Side-chain substitutions in a minibinder against an F5/8 type C domain-containing protein

The target was an F5/8 type C domain-containing protein from the Terrabacteria group.

Target sequence: MRESQTAVLERGAILHDQLATEPFEVAWADQARWFVQFLTPDDAEVTITVQVSPDGLTWVDHEITPRVVVADGMTTVPVSDLGHWIRLVLRRTGGSNPPLTRIYLTLKE

Starting binder sequence: NSFYYEIMYTFRKEFRYLLKNVLGLPEEEVARDVVRFNREAGRLKRRLKREGASFDEAVRRAERLALDFIAEARRRQ

Predicted structure:
């Protein structure tokens, strides 16, 4: 049976304008799935971008199209071809109450 | 199962906080130290999992790793 794991990258971060998760080392995994949960809703538009890096310092956008959602509820982004380091970047536009945000990363070998 | 990641996550957040807010390191230096720490923390996590380490043992070893990195950062100041 292949290894799998769930990690909580942000338990409750206030999404002011932009948030990037800390570099997460994923060389052992084949598949990932992000979950973004807005614990307090806001009317804001949030752009969710997956980024990858060879060294955890210099980042490029992953090939998948950024996901644009309203800051309410939970959304998910599947990712393959992870590289060595991965992070999630959330950018908020609009809204009136920056949402309290939780971010999960699930990984599968 | 997942407690190894939770332990490493906790020390990663504490480590970054100490570098940024207590030692006052610039953001780019903090980023480099965090990458170095996260690499070693990932290796430690995998070893602990293979060994079947207890929660308490994992906490102690993760703490030692973090303290070693903090001491190194302080020496650079």
């Amino acid at each position: 049976m292949r290894e799998s794991q769930t990690a909580v990258l942000e338990r409750g971060a206030i999404l002011h304008d932009q948030l990037a998760t800390e570099p997460f080392e994923v060389a052992w995994a084949d598949q990932a799935r992000w979950f973004v949960q807005f614990l307090t809703p806001d009317d804001a538009e949030v752009t969710i971008t997956v980024q990858v890096s060879p060294d955890g310092l210099t980042w490029v956008d992953h090939e998948i199209t950024p996901r644009v959602v309203v800051a309410d509820g939970m959304t998910t982004v599947p990712v393959s071809d992870l590289g060595h380091w991965i992070r999630l970047v959330l950018r908020r536009t609009g809204g009136s109450n920056p949402p309290l945000t939780r971010i999960y990363l699930t990984l599968k070998e | 199962n997942s407690f190894y990641y939770e332990i490493m996550y906790t020390f990663r957040k504490e480590f970054r906080y100490l570098l940024k807010n207590v030692l006052g390191l610039p953001e780019e230096e903090v980023a480099r130290d965090v990458v170095r720490f996260n690499r070693e923390a990932g290796r430690l996590k995998r070893r602990l999992k293979r060994e079947g380490a207890s929660f308490d043992e994992a906490v102690r070893r993760a703490e030692r790793l973090a303290l070693d990195f903090i001491a190194e950062a302080r020496r650079r100041q």

All structures and outcomes described here were predicted by a computer model, and none was tested in an experiment.

The first variant changed the binder's Ser2 to Asp, in the loop before helix 1. The starting binder could not be placed reliably on the target, so the serine had no known partners. The substitution produced no net change in predicted binding. Placement remained uncertain, and the starting design stayed as the parent sequence, the best design so far and the base for the next variant.

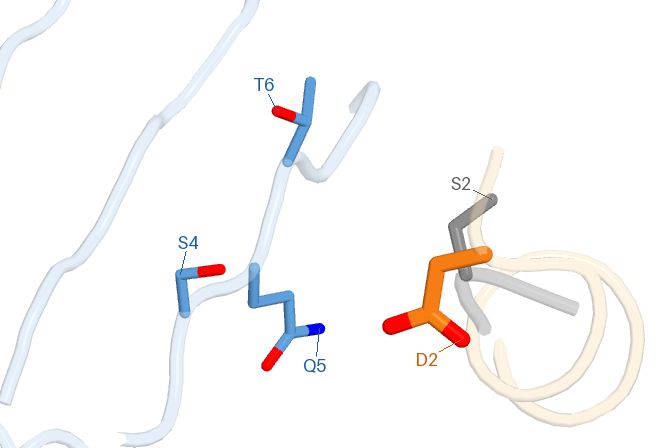
Binder Ser2 to Asp, with the old side chain in gray, the new one in orange, and target Ser4, Gln5 and Thr6 in blue. In every panel, a dashed line is a polar contact in that particular model; some don't hold up in repeat predictions, and the text doesn't count them.

Next came Tyr5 to Pro in the binder's helix 1, where the tyrosine likewise had no assignable contacts. This variant was predicted to bind far more tightly and became the parent sequence. The binder now had a well-defined position, with Pro5 resting against target Thr6. Proline is compact, rigid and well tolerated near the start of a helix, so it may have let the helix settle against the target's strand.

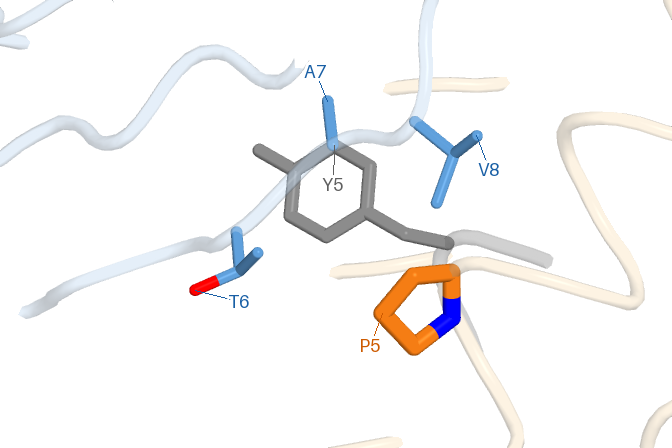
Binder Tyr5 to Pro near target Thr6, Ala7 and Val8, with the old binder overlaid on the new pose.

Arg12 to Lys altered a helix 1 residue that hydrogen-bonded to the backbone of target Val8. The substitution made the binder far worse in predicted binding. Lysine only grazed target Phe24, and binder Arg50 lost its salt bridge to target Glu3, although helix 1 picked up contacts with target Ala7 and Glu22. Since the charge was unchanged, arginine's reach and broad hydrogen-bonding tip probably mattered.

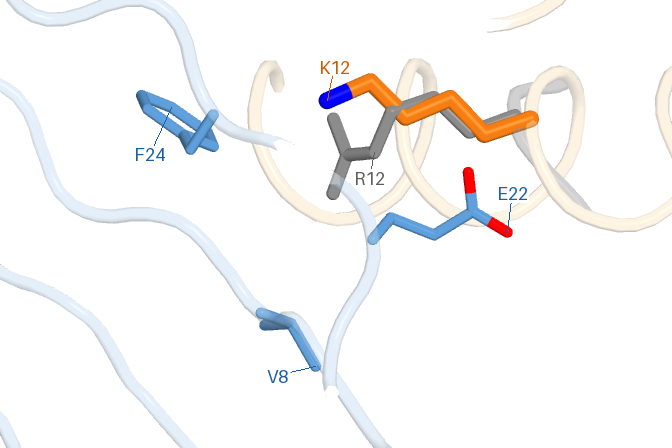
Binder Arg12 to Lys, with target Val8, Glu22 and Phe24.

Asn38 to Glu and Arg46 to Ile came together in the binder's helix 2. The asparagine had hydrogen-bonded to target Glu22 and the backbone of target Pro23, while the arginine lay against target Trp28. My read of the prediction was a large loss in affinity. The binder no longer had a dependable placement. A negative charge beside target Glu22 could have been repelled, but the effects of the two substitutions could not be separated.

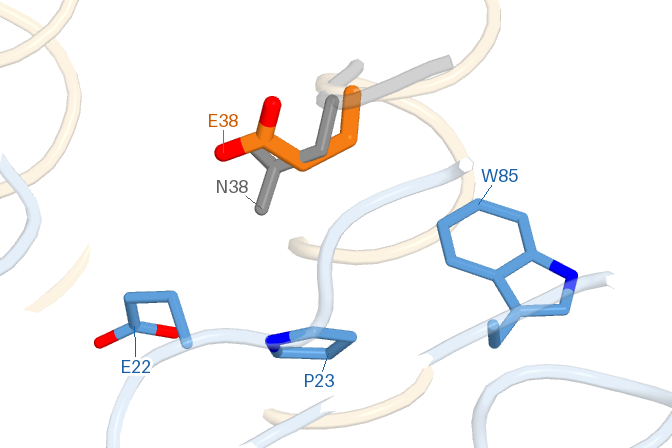
Binder Asn38 to Glu, with target Glu22, Pro23 and Trp85.

Another helix 2 pair was Arg32 to Met and Arg50 to Tyr. The first arginine had touched target Leu57, and the second had formed a salt bridge with target Glu3. Introduced into the parent sequence, the pair produced a large loss in predicted binding. Methionine still reached the leucine, but tyrosine found no lasting partner, and binder Lys45 lost a hydrogen bond to target Gln5. The missing salt bridge was a plausible cause, though neither substitution was tested alone.

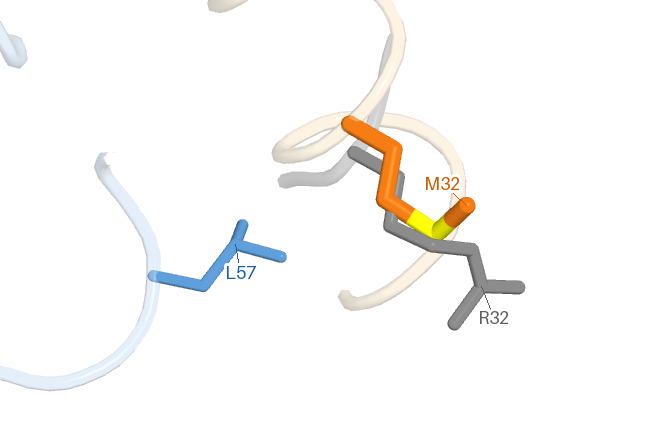
Binder Arg32 to Met, with target Leu57.

The next variant combined the binder substitutions Pro5 to Val and Asn38 to Met, replacing the proline beside target Thr6 and the asparagine bonded to target Glu22 and Pro23. It was modelled as a far looser binder than the parent sequence. Its position on the target was too uncertain to read contacts from. Losing proline's rigidity, asparagine's polar amide or both might have been responsible.

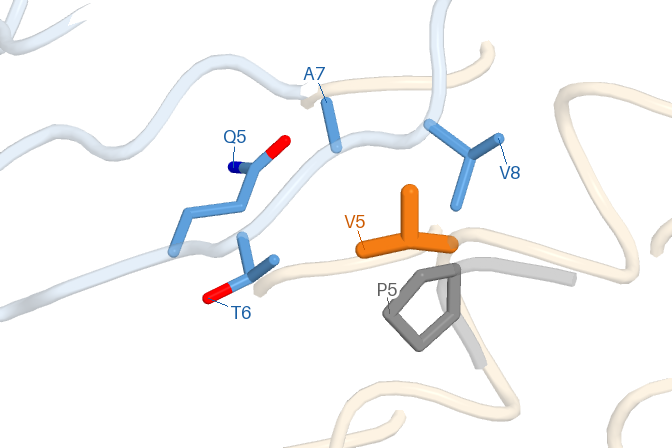
Binder Pro5 to Val near target Gln5, Thr6, Ala7 and Val8, with the variant overlaid on the earlier design's pose.

Lys13 to Arg changed a helix 1 residue that formed a salt bridge with target Glu10. In the prediction, this made the design bind the target far worse. Arginine made only glancing contact with the glutamate. Its larger, flatter charged group may not have suited the geometry that lysine used.

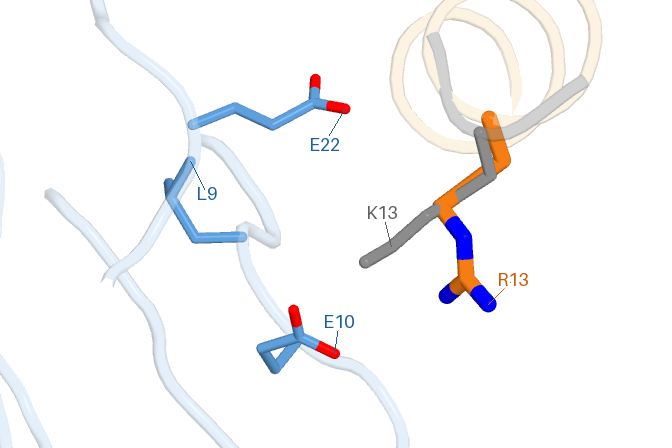
Binder Lys13 to Arg, with target Leu9, Glu10 and Glu22.

Tyr9 to Ile replaced a helix 1 residue that lay along target Val8, Leu9, Glu10 and Arg11 and hydrogen-bonded to that arginine's backbone. I read the computed result as a large drop in affinity. Isoleucine kept the other contacts but did not reach target Arg11. Binder Arg12 traded its bond to target Val8 for contact with target Phe24, and binder Lys45 lost its bond to target Gln5. The site seemed to need tyrosine's long ring and polar tip.

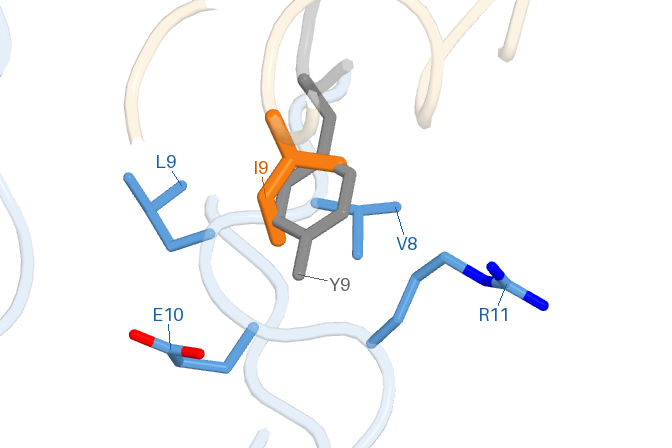
Binder Tyr9 to Ile, with target Val8, Leu9, Glu10 and Arg11.

Arg46 to Trp revisited the helix 2 residue that leaned on target Trp28. Placed in the parent sequence, it produced a loss in predicted binding. The new ring lay against target Glu3 and Gln5 instead, while binder Lys45, Lys49 and Arg50 lost polar links to target Gln5, Ser4 and Glu3, respectively. The bulky ring probably disturbed its neighbors' bonding.

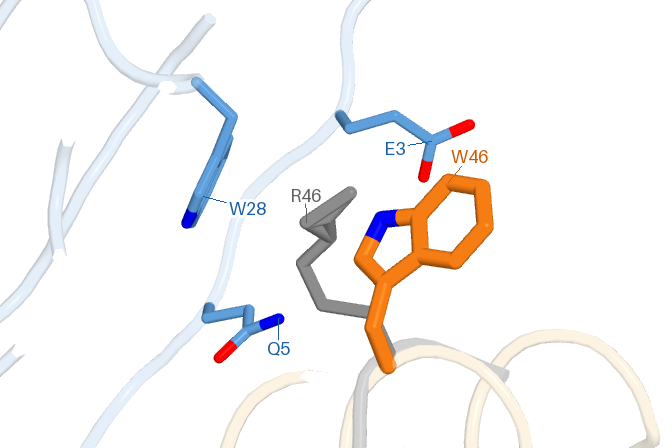
Binder Arg46 to Trp, with target Glu3, Gln5 and Trp28.

Val35 to Leu lengthened a helix 2 side chain that sat among target Pro23, Gly56, Leu57 and Trp85. The variant was expected to bind far more loosely than the parent sequence. No trustworthy arrangement of the complex emerged. Both residues are hydrophobic, which suggested that this patch was selective for size and shape.

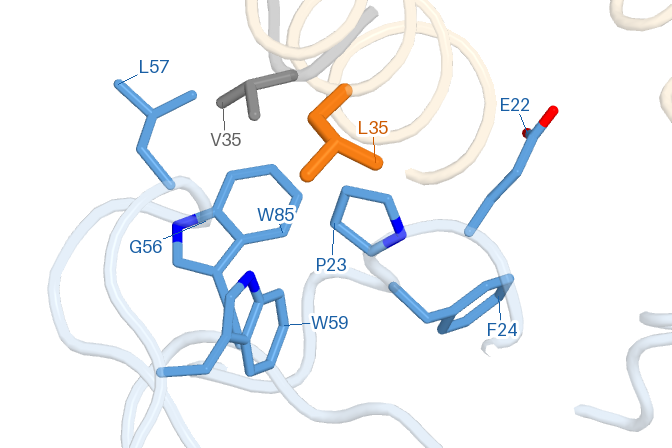
Binder Val35 to Leu near target residues including Pro23, Gly56, Leu57 and Trp85, with the variant overlaid on the earlier design's pose.

Asn38 to Tyr put an aromatic ring at the binder position that bonded to target Glu22 and Pro23. This made predicted binding far worse. Tyrosine touched both residues and still hydrogen-bonded to the glutamate, but the bond to the proline's backbone was gone. New helix 1 contacts with target Ala7, Leu9 and Glu22 did not compensate. Asparagine's short amide may have been well sized to engage side chain and backbone together.

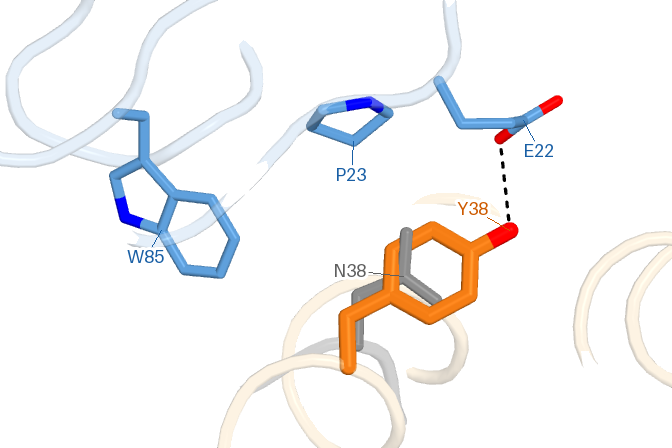
Binder Asn38 to Tyr, with target Glu22, Pro23 and Trp85.

Lys49 to Gln changed a residue late in helix 2 that hydrogen-bonded to both the side chain and backbone of target Ser4. My reading of the prediction was a large gain in affinity, and the variant became the parent sequence. Glutamine kept only the backbone bond. Elsewhere, binder Ser2 bonded to target Thr6, binder Pro5 formed a backbone-to-backbone hydrogen bond with target Val8, and binder Glu6 touched the same valine. Binder Arg12 and Lys45 lost their bonds to target Val8 and Gln5. The neutral amide may have allowed better overall seating, since its own contacts did not explain the gain.

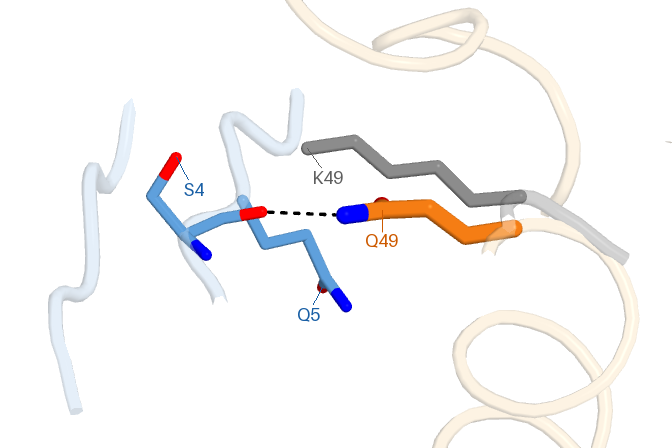
Binder Lys49 to Gln, with target Ser4 and Gln5.

Gln49 to Ser then shortened that same binder side chain, which bonded to the backbone of target Ser4. Introduced into the new parent sequence, it produced a large loss in modelled binding. Serine, probably too short to span the gap, made no consistent contact. Binder Pro5 and Glu6 lost their links to target Val8, and the latter also lost a salt bridge to target Arg102. Binder Arg12 regained its bond to target Val8 and binder Arg46 paired with target Glu25, without making up the difference.

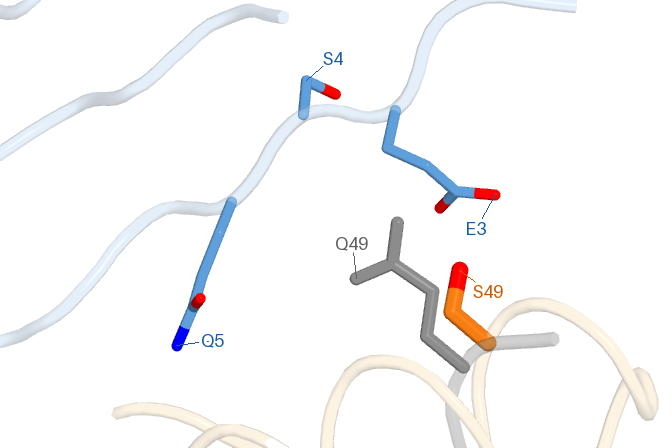
Binder Gln49 to Ser, with target Glu3, Ser4 and Gln5.

Lys45 to Gln in helix 2 was paired with Leu67 to Asp in helix 3 of the binder. The lysine had touched target Gln5 and bonded to the backbone of target Thr6, while the leucine had no regular contact with the target. This variant was predicted to bind more tightly and became the parent sequence. Gln45 kept the lysine's contacts and added a hydrogen bond to target Gln5, and Asp67 stayed out of the interface. Binder Glu6 and Val34 gained contacts with target Arg11 and Pro23, and binder Arg12 bonded to target Val8 again, while the contacts that had arrived with Gln49 disappeared. Glutamine's added bond could have helped, but neither substitution was isolated.

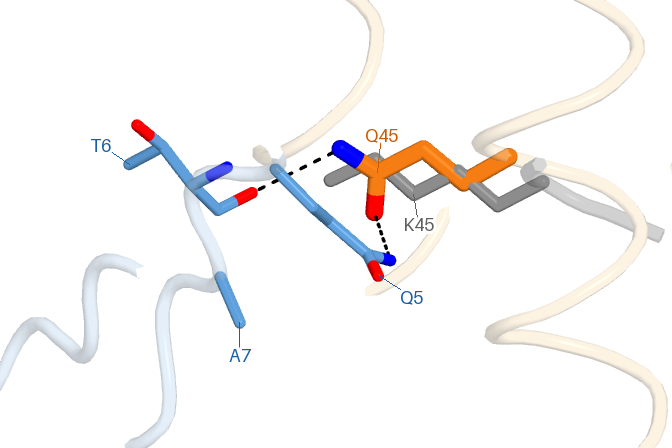
Binder Lys45 to Gln, with target Gln5, Thr6 and Ala7.

Val35 to Tyr returned to the binder valine surrounded by target Pro23, Gly56, Leu57 and Trp85. It was computed to make the design bind far worse. Tyrosine touched only target Asp55 and Trp85, and binder Val34 lost contact with target Pro23. Like leucine, it was probably too large for the space.

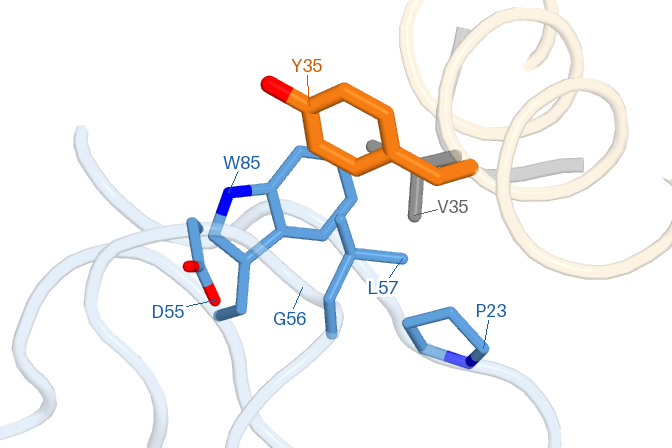
Binder Val35 to Tyr, with target Pro23, Asp55, Gly56, Leu57 and Trp85.

Arg39 to Tyr replaced a helix 2 arginine that rested on target Glu25 and Trp85 and formed a salt bridge with the glutamate. I saw no real difference in predicted affinity, and the parent sequence was kept. Tyrosine touched both residues without the salt bridge, and binder Arg43 also lost its bridge to target Glu25. Covering this surface may have mattered more than pairing its charge.

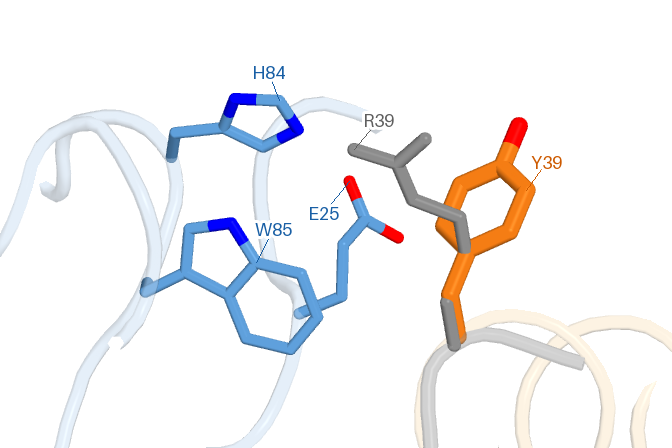
Binder Arg39 to Tyr, with target Glu25, His84 and Trp85.

The best design overall carried Tyr5 to Pro, Lys45 to Gln, Lys49 to Gln and Leu67 to Asp. It had a confidently modelled interface and was predicted to bind far better than the start.

Final binder sequence: NSFYPEIMYTFRKEFRYLLKNVLGLPEEEVARDVVRFNREAGRLQRRLQREGASFDEAVRRAERLADDFIAEARRRQ

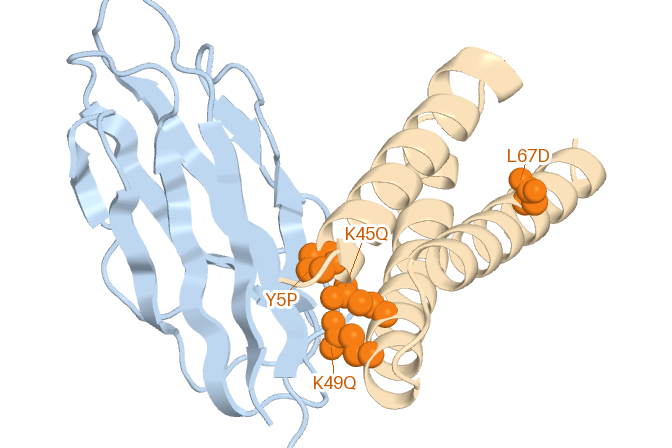
The final complex, with the target in pale blue, the binder in pale orange, and side chains that differ from the start as orange spheres.

Taken together, the predictions favored a binder that followed the target's strand from Ser4 to Glu10 and hydrogen-bonded to its backbone. On binder helix 1, that meant a compact proline at position 5, a tyrosine at 9 reaching to target Arg11, arginine at 12, and lysine at 13 opposite target Glu10. On helix 2, they favored a small hydrophobic valine at 35, asparagine's short amide at 38 and glutamine's longer one at 49. Arginine was preferred at 46, while support for glutamine at 45 and for arginine at 50, opposite target Glu3, came only from paired substitutions. Position 39 accepted either arginine or tyrosine.

The predictions argued against extra bulk at binder positions 35, 38 and 46, and against short side chains at 9 and 49. They also disfavored exchanging lysine and arginine at 12 and 13, where keeping the charge was not enough to preserve the modelled binding.